# Reading substitutions in a minibinder against a winged helix-turn-helix protein

The target is a winged helix-turn-helix DNA-binding protein from Achromobacter.

Target sequence: MPPRNYTYPSILEALEERGDMTHRELTQDLKCSPVTVHANLRKLRDDGKIHICDWLPPKGKGPRTPVYRYGYGRDANKVVQSNEDRNLKKLAWVKARAMRQKLAECQANPFST

Starting binder sequence: HELSEEELNNLSDEQKMDYLYYTVARVMALSRSAELARQMENLATGYVYGDGEDAEKYANYTFVEIVNEMNRLIQEMEALLAQ

Modelled complex:
Amino acid sequence: MPPRNYTYPSILEALEERGDMTHRELTQDLKCSPVTVHANLRKLRDDGKIHICDWLPPKGKGPRTPVYRYGYGRDANKVVQSNEDRNLKKLAWVKARAMRQKLAECQANPFST
Amino acid sequence: HELSEEELNNLSDEQKMDYLYYTVARVMALSRSAELARQMENLATGYVYGDGEDAEKYANYTFVEIVNEMNRLIQEMEALLAQ
Repeated sequence: MPPRNYTYPSILEALEERGDMTHRELTQDLKCSPVTVHANLRKLRDDGKIHICDWLPPKGKGPRTPVYRYGYGRDANKVVQSNEDRNLKKLAWVKARAMRQKLAECQANPFST
Repeated sequence: HELSEEELNNLSDEQKMDYLYYTVARVMALSRSAELARQMENLATGYVYGDGEDAEKYANYTFVEIVNEMNRLIQEMEALLAQ
């Protein structure tokens, strides 16, 4: 019920469950205001809970934008990556996560209960 | 705290995003105008992500132009509140 004070953990959960995401993807996924998501991403980075794993090319004359990853890590240098390369990396991560989930289900089902 | 045009042009991409959204958050915290806060968040989001109500317009602004537009809106609001 107290929905507004859960943005911080909701971002963390989204990055862990769905993979690397931008600020825009997080605002759309969580349906939170851009300023609230930005503030919590900054806090999560400062707390060492997430890091910047990549940078996307600008939209128009705007800045390059970070891609965030769950967990502690060194922030990536601002090497501009094409959207195609990012999409390929995201697909690979989704497949790897799906594989880990299938392995966990096998281990938990007849062997762990 | 206001930055000169030269200082603004020297900000990194991350610093530009922080500057804009920090300004939005400050306006939200200190302003009695929800409409001003919404307009400023729309400017920042259009410039940074190419998204929002006027995305095509603001995505083509330079950083200095976005900051100038934000300051203009703040000044208009301050003038109205002083009446």

Every structure and outcome here comes from comparing computed models, and none has been measured.

## Asp13→Asn, Met28→Ile, Tyr49→Phe and Asp51→Leu

In the starting binder, Asp13 hydrogen-bonds to the backbone of target Arg64, Met28 touches target Val35, Tyr49 hydrogen-bonds to target His23, and Asp51 forms a salt bridge with target Arg24. A colleague expects these four substitutions to weaken binding. Does the prediction agree?

Yes, and by a wide margin, so the starting binder remains the parent sequence. The mutant has no reliable modelled position on the target. Losing a hydroxyl and two negative charges may matter on this basic surface, but no single substitution can be blamed.

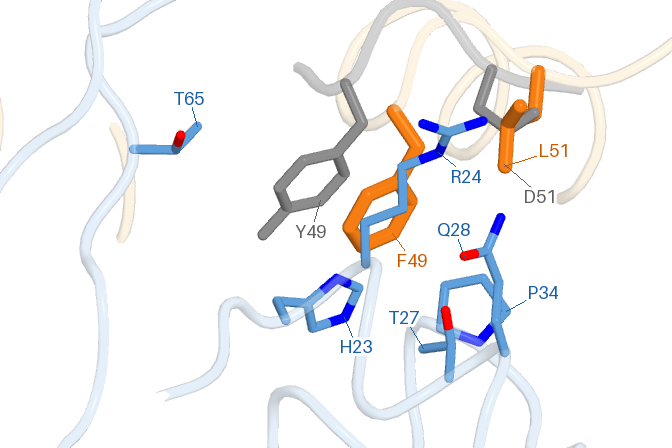
Tyr49→Phe and Asp51→Leu are laid onto the earlier pose, with old side chains in gray, new ones in orange, and target residues including His23 and Arg24 in blue. Here and below, any dashes link polar atoms that lie close in one sampled model; the discussion ignores those that don't recur across predictions.

## Tyr49→Trp

Besides its hydrogen bond, binder Tyr49 rests against target His23 and Thr65. How would tryptophan here change the binder's engagement with the target?

It strengthens predicted engagement, and this mutant becomes the parent sequence. Trp49 keeps the hydrogen bond and leaves target Thr65 to lie against target His23, Arg24, Thr27 and Pro34. The binder shifts, bringing its Glu41 to target Ser33 and its Thr45 to target Pro34, while its Tyr21 trades target Pro34 and Val35 for His23. The larger indole ring probably covers this patch more fully.

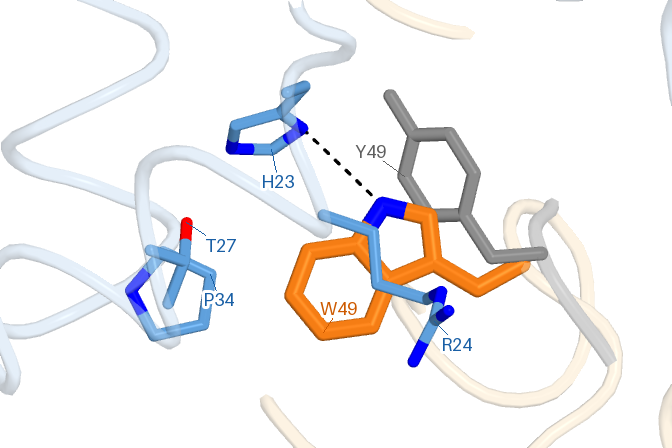
Tyr49→Trp is shown with target His23, Arg24, Thr27 and Pro34, with the old binder laid onto the new pose.

## Ala37→Phe

Binder Ala37, in helix 3, makes no consistent contact with the target. How does phenylalanine here change predicted affinity?

It probably leaves it about the same, and the parent sequence stays. Phe37 reaches target Val35, as does binder Tyr21 after a shift in pose, but binder Met28 loses that contact. The gains and the loss may cancel.

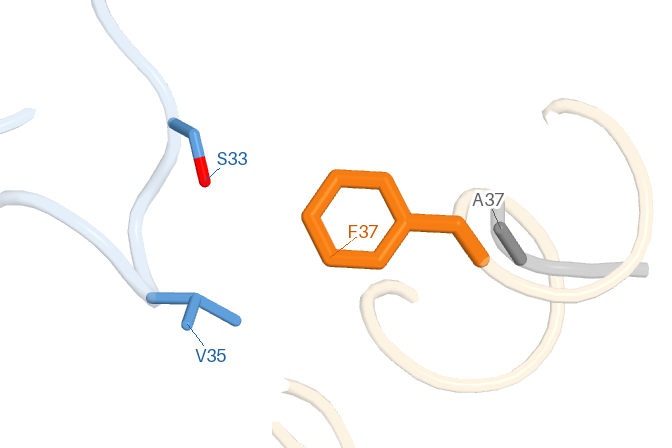
Ala37→Phe is shown beside target Ser33 and Val35.

## Tyr61→Met

Binder Tyr61 sits in a loop and only grazes target Lys61. True or false: with methionine here, the binder is predicted to bind less well than the parent sequence?

False; predicted binding improves, and Met61 is carried forward. It too only grazes the lysine. As the pose shifts, target Val35 gains contact with binder Tyr21 and loses it with binder Glu41. These contacts do not clearly explain the gain.

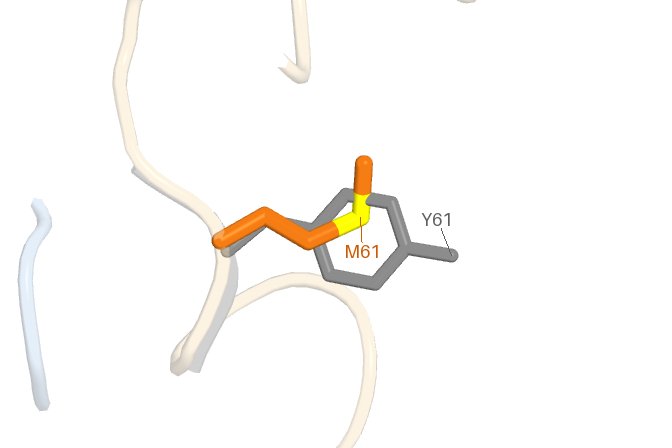
Tyr61→Met is shown with no target residue near enough to draw.

## Asn9→Gly, Tyr21→Phe, Thr45→Val and Trp49→Phe

Binder Asn9 has no lasting target contact, Tyr21 touches target His23, Val35 and His38, Thr45 meets target Pro34, and Trp49 covers the patch around target His23. Is it true, as my colleague thinks, that this mutant is predicted to bind more poorly?

Yes, modelled binding weakens, and the parent sequence is kept. Phe21 adds target Pro34 and Val45 retains it, but Phe49 reaches only target His23 and Thr65. The smaller ring at binder position 49 is a plausible cause, though it is not tested alone.

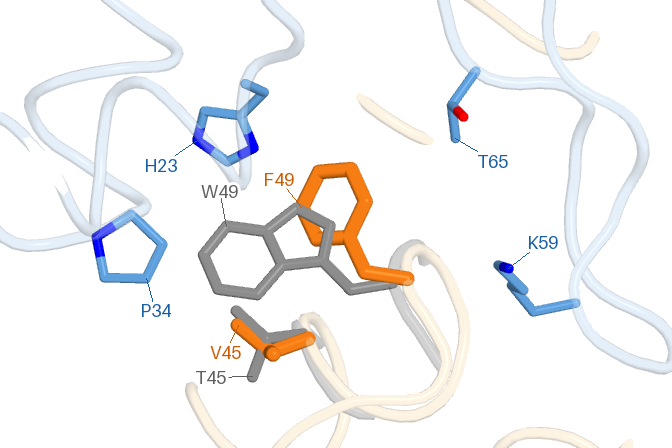
Trp49→Phe and Thr45→Val appear with target His23, Pro34, Lys59 and Thr65, with the old binder laid onto the new pose.

## Tyr21→Phe, Val24→Ala, Asp51→Glu and Asn71→Glu

Binder Tyr21 and Val24 both touch target Val35, Asp51 pairs with target Arg24, and Asn71 has no regular partner. What would these substitutions do to engagement?

Predicted engagement hardly moves, so none is adopted. Phe21 adds target Pro34, Ala24 nearly lets go of target Val35, and Glu51 preserves the salt bridge. Binder Glu41 also regains target Val35. Either acid seems able to serve at binder position 51.

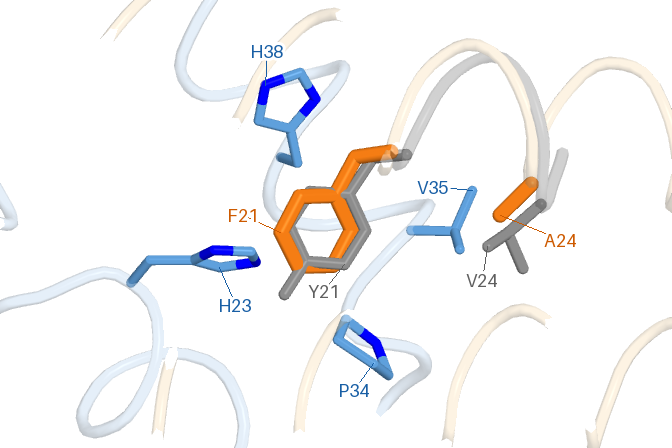
Tyr21→Phe and Val24→Ala are shown with target His23, Pro34, Val35 and His38.

## Glu2→Gly, Tyr21→Phe, Val24→Ala and Ala37→Phe

Binder Glu2 and Ala37 lack stable target contacts, while Tyr21 and Val24 share target Val35. How does this combination change predicted affinity?

It probably raises it, and all four substitutions enter the parent sequence. Phe21 spans target His23, Pro34, Val35 and His38. Binder Phe37 and Glu41 meet target Val35 as binder Ala24 and Met28 recede, and binder Tyr22 gains target His38.

Three of these substitutions have appeared in mutants that made little difference. Perhaps the small Ala24 makes room for Phe37, but the other changes, including Gly2, prevent a firm assignment.

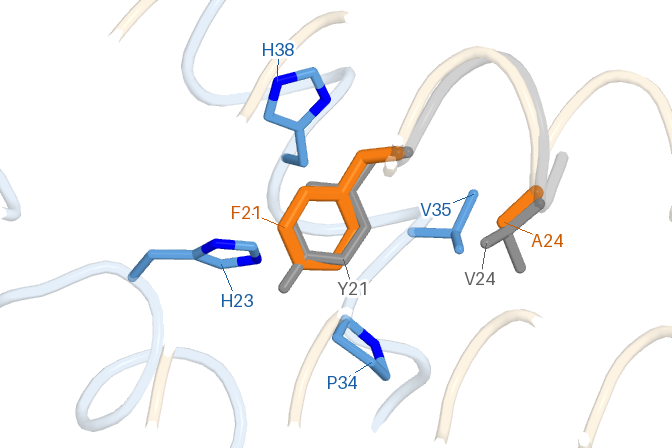
Target His23, Pro34, Val35 and His38 are drawn around Tyr21→Phe and Val24→Ala.

## Glu41→Asp, Tyr47→Phe, Val48→Ile and Met61→Lys

Binder Glu41 hydrogen-bonds to target Ser33, and Tyr47 to the backbone of target Lys61. Binder Val48 touches target Pro63, and Met61 brushes target Lys61. True or false: this mutant falls short of the parent sequence in predicted binding?

True, it is predicted to bind far less well and is set aside. Asp41 loses target Ser33 and Val35, and Phe47 keeps its packing but loses the hydrogen bond. Ile48 and the new lysine keep the old contacts. The missing hydrogen bonds may be responsible, along with added positive charge near a basic target loop.

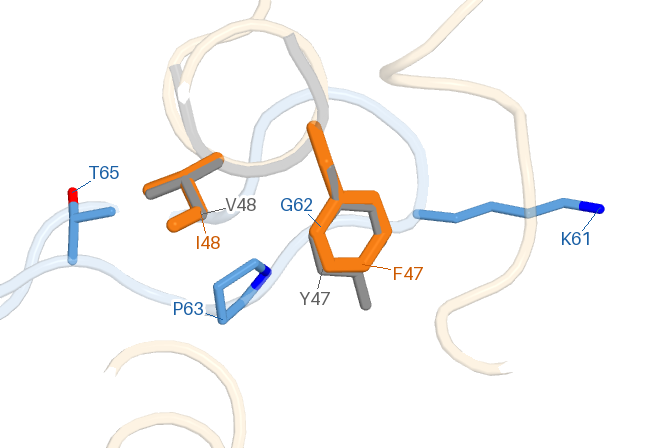
Tyr47→Phe and Val48→Ile are shown with target Lys61, Gly62, Pro63 and Thr65.

## Asp18→Thr

Binder Asp18, in helix 2, hydrogen-bonds to target His38 and forms a salt bridge with target Arg42. My colleague expects poorer binding with threonine. Would you agree?

The prediction does: binding is weaker, so Asp18 stays. Thr18 touches both target residues but makes neither polar interaction. Salt bridges from binder Asp13 to target Arg64 and from binder Glu14 to target Arg42 also disappear, suggesting that the carboxylate steadies a wider charged network.

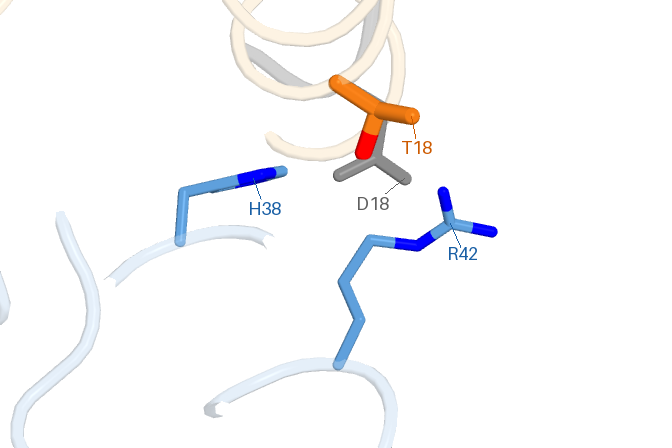
Asp18→Thr is shown beside target His38 and Arg42.

## Phe21→Leu

Binder Phe21 projects from helix 2 onto target His23, Pro34, Val35 and His38. How would leucine alter engagement?

It greatly weakens predicted engagement, and Phe21 is retained. Leu21 reaches only target His38. Binder Met17 gains that histidine, but binder Phe37 and Glu41 lose target Val35, and the hydrogen bond to target Ser33 breaks. Hydrophobicity alone seems insufficient where a broad, flat ring can bridge several residues.

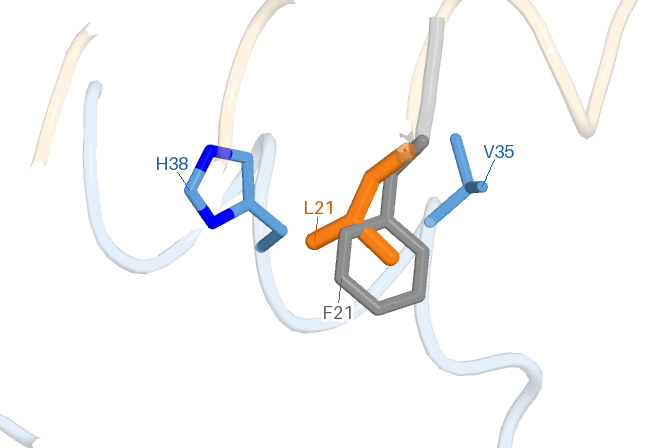
Phe21→Leu appears with target Val35 and His38, with the old binder laid onto the new pose.

## Phe21→Tyr, Thr45→Ser, Tyr47→Ile and Trp49→Phe

Binder Phe21, Thr45 and Trp49 all touch target Pro34, while Tyr47 lies along the target loop from Lys61 to Pro63. What happens to predicted affinity when all four change?

It probably drops sharply, and the parent sequence stands. No dependable pose emerges. Tyrosine at binder position 21 was compatible with docking earlier, so suspicion falls more on the three smaller side chains, which may remove support from two target patches at once.

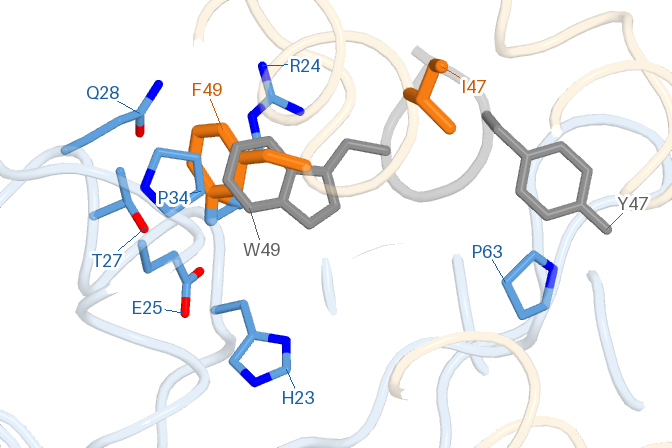
Trp49→Phe and Tyr47→Ile are shown with target residues including His23, Arg24, Pro34 and Pro63.

## Asp18→Leu, Tyr22→Gly, Phe37→Met and Glu41→Pro

Binder Asp18 and Tyr22 contact target His38, while binder Phe37 and Glu41 contact target Val35. True or false: with these substitutions, modelled binding no longer matches that of the parent sequence?

True; it is predicted to be far weaker, and the mutant is dropped. Its placement is too uncertain to read contacts from. Glycine and proline both tend to destabilize helices, so damage to binder helices 2 and 3 may compound the loss of two acidic contacts.

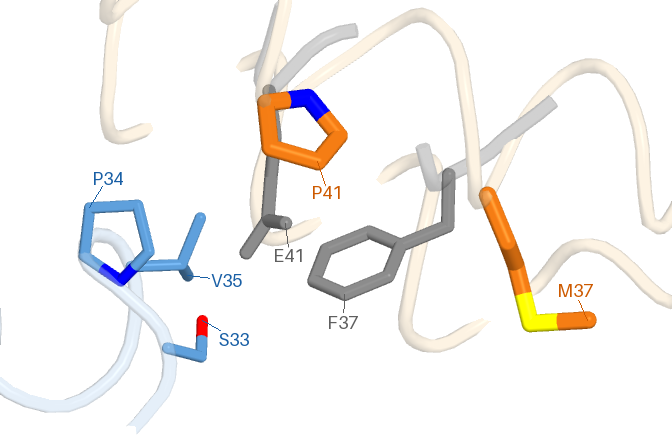
Glu41→Pro and Phe37→Met are laid onto the earlier pose beside target Ser33, Pro34 and Val35.

## Met61→Asp

Binder Met61 makes only glancing contact with target Lys61. Is my colleague justified in expecting weaker binding with aspartate?

Yes, computed binding is weaker, and methionine stays. Asp61 remains just as peripheral. Binder Trp49 recovers a hydrogen bond to target His23 and binder Asp51 gains a salt bridge to target Lys59, while binder Tyr22 loses target His38. The contacts leave the decline unexplained, but an acid near a lysine is evidently no guarantee of improvement.

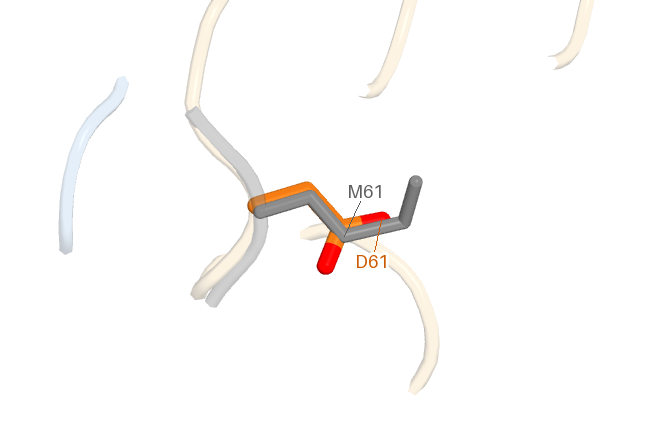
Met61→Asp is shown without target residues, as none is close enough to draw.

## Thr45→Trp, Trp49→Asp, Asp51→Thr and Met61→Gln

Binder Thr45 and Trp49 share target Pro34, Trp49 and Asp51 share target Arg24, and Met61 skims target Lys61. How would these substitutions affect engagement?

Predicted engagement becomes much weaker, leaving the parent sequence in place. No convincing complex forms in the model. A tryptophan at binder position 45 apparently cannot make up for the accompanying changes, which remove both the existing indole and the acid paired with target Arg24.

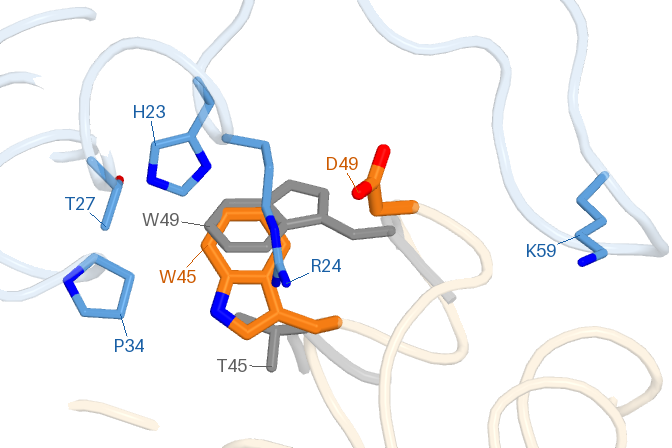
Trp49→Asp and Thr45→Trp are shown with target His23, Arg24, Thr27, Pro34 and Lys59.

## Ala25→Gln

Binder Ala25, in helix 2, scarcely reaches target Val35. How does glutamine change predicted affinity?

It probably makes little difference, and alanine is kept. Gln25 does settle against target Val35, but a polar side chain may gain little from a hydrophobic residue that is already well covered.

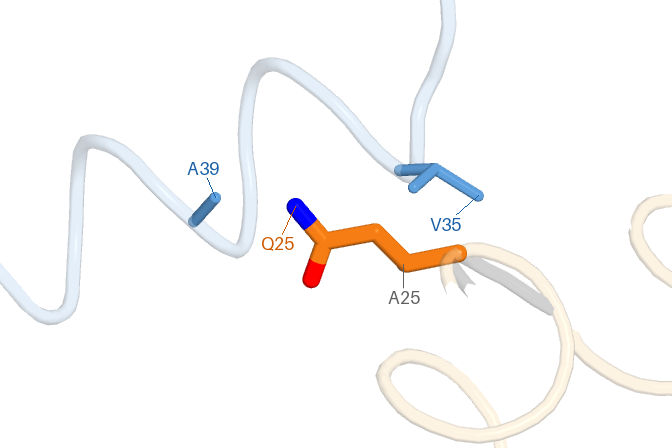
Ala25→Gln is shown beside target Val35 and Ala39.

## Glu14→His, Ala25→Leu, Glu41→Leu and Thr62→Phe

Binder Glu14 forms salt bridges with target Arg42 and Arg45, and Glu41 hydrogen-bonds to target Ser33. Binder Ala25 and Thr62 lightly touch target Val35 and Lys61, respectively. True or false: this mutant is expected to bind less well?

True, predicted binding is far poorer, and the parent sequence is unchanged. The mutant cannot be placed with confidence. Extra hydrophobic bulk probably fails to replace the polar interactions of the glutamates, though the individual effects are unresolved.

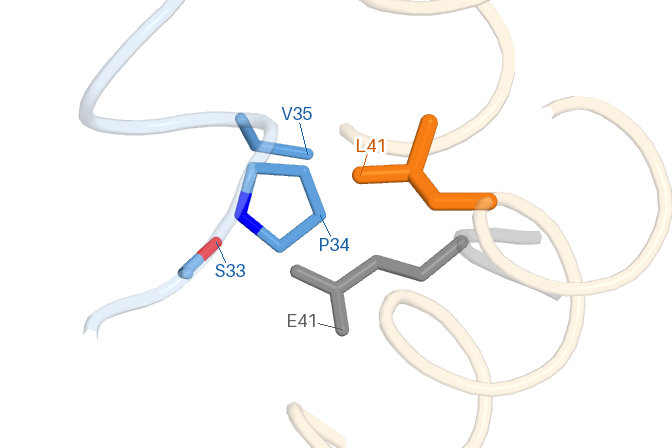
Glu41→Leu is laid onto the earlier pose beside target Ser33, Pro34 and Val35.

## Asp18→Glu, Glu41→Tyr, Trp49→Glu and Asn60→Tyr

Binder Asp18 pairs with target Arg42, Glu41 and Trp49 both touch target Pro34, and Asn60 just brushes target Lys61. My colleague predicts poorer binding from this mutant. What is your opinion?

The modelled binding is much poorer, so nothing is carried forward. With no trustworthy pose, the cause is uncertain. Exchanging the broad Trp49 ring for a flexible acid is one candidate, and crowding by binder Tyr41 is another.

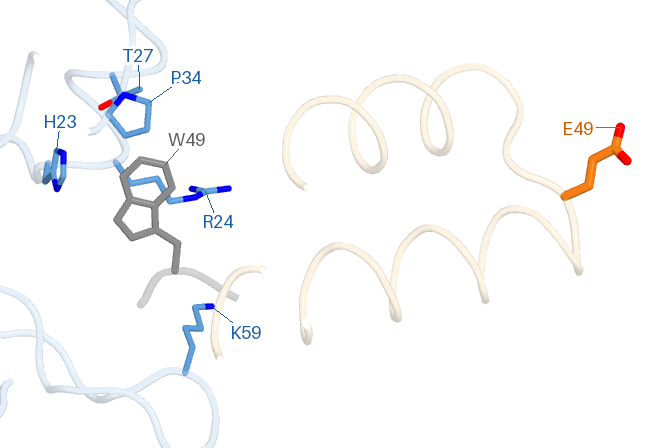
Trp49→Glu is laid onto the earlier pose near target His23, Arg24, Thr27, Pro34 and Lys59.

## Phe21→Asn, Tyr47→Trp, Ala59→Val and Thr62→Trp

Binder Phe21 covers the patch around target Val35. Binder Tyr47 and the backbone of Ala59 hydrogen-bond to the backbone of target Lys61, a residue that binder Thr62 hardly touches. How would engagement respond to these substitutions?

It is predicted to weaken greatly, and the parent sequence is retained. The model finds no secure arrangement. Losing the Phe21 ring could suffice, judging from the leucine mutant, and three bulkier residues may also crowd the target loop.

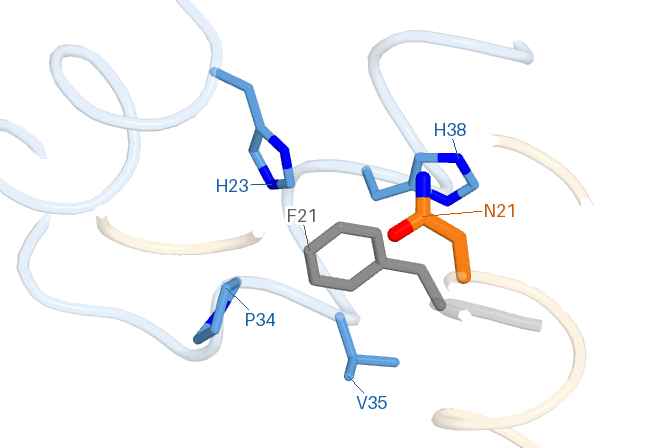
Phe21→Asn is laid onto the earlier pose among target His23, Pro34, Val35 and His38.

## What the predictions favor

The best design overall carries Glu2→Gly, Tyr21→Phe, Val24→Ala, Ala37→Phe, Tyr49→Trp and Tyr61→Met. It has a confidently modelled interface and is predicted to bind far better than the starting binder.

Final binder sequence: HGLSEEELNNLSDEQKMDYLFYTAARVMALSRSAELFRQMENLATGYVWGDGEDAEKYANMTFVEIVNEMNRLIQEMEALLAQ

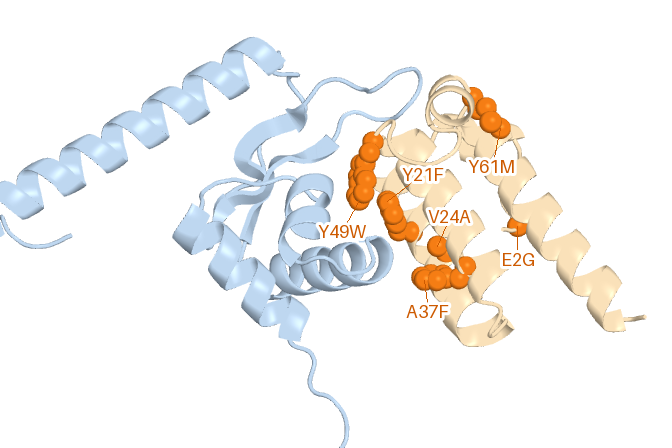
The final complex shows the target in pale blue and the binder in pale orange, with side chains that differ from the start as orange spheres.

The predictions favor two broad aromatic side chains, each supported by a single substitution: binder Phe21 across target His23, Pro34, Val35 and His38, and binder Trp49 across target His23, Arg24, Thr27 and Pro34. Binder Phe37 and a small Ala24 are favored only as part of a combination. Methionine is preferred to tyrosine or aspartate at binder position 61, for unclear reasons.

Around this core, the models favor well-placed acids, most clearly binder Asp18 against target His38 and Arg42. With less direct support, they keep binder Asp13, Glu14 and Asp51 facing target arginines, and binder Glu41 reaching target Ser33. Binder Met17, Tyr47, Val48 and the Ala59 backbone hold the target stretch from Lys61 to Pro66, with the tyrosine hydroxyl supplying a hydrogen bond.

The predictions argue against shrinking the aromatic anchors, removing paired acids and, more tentatively, placing glycine or proline in the interface helices. They also give little reward for simply adding another contact to target Val35.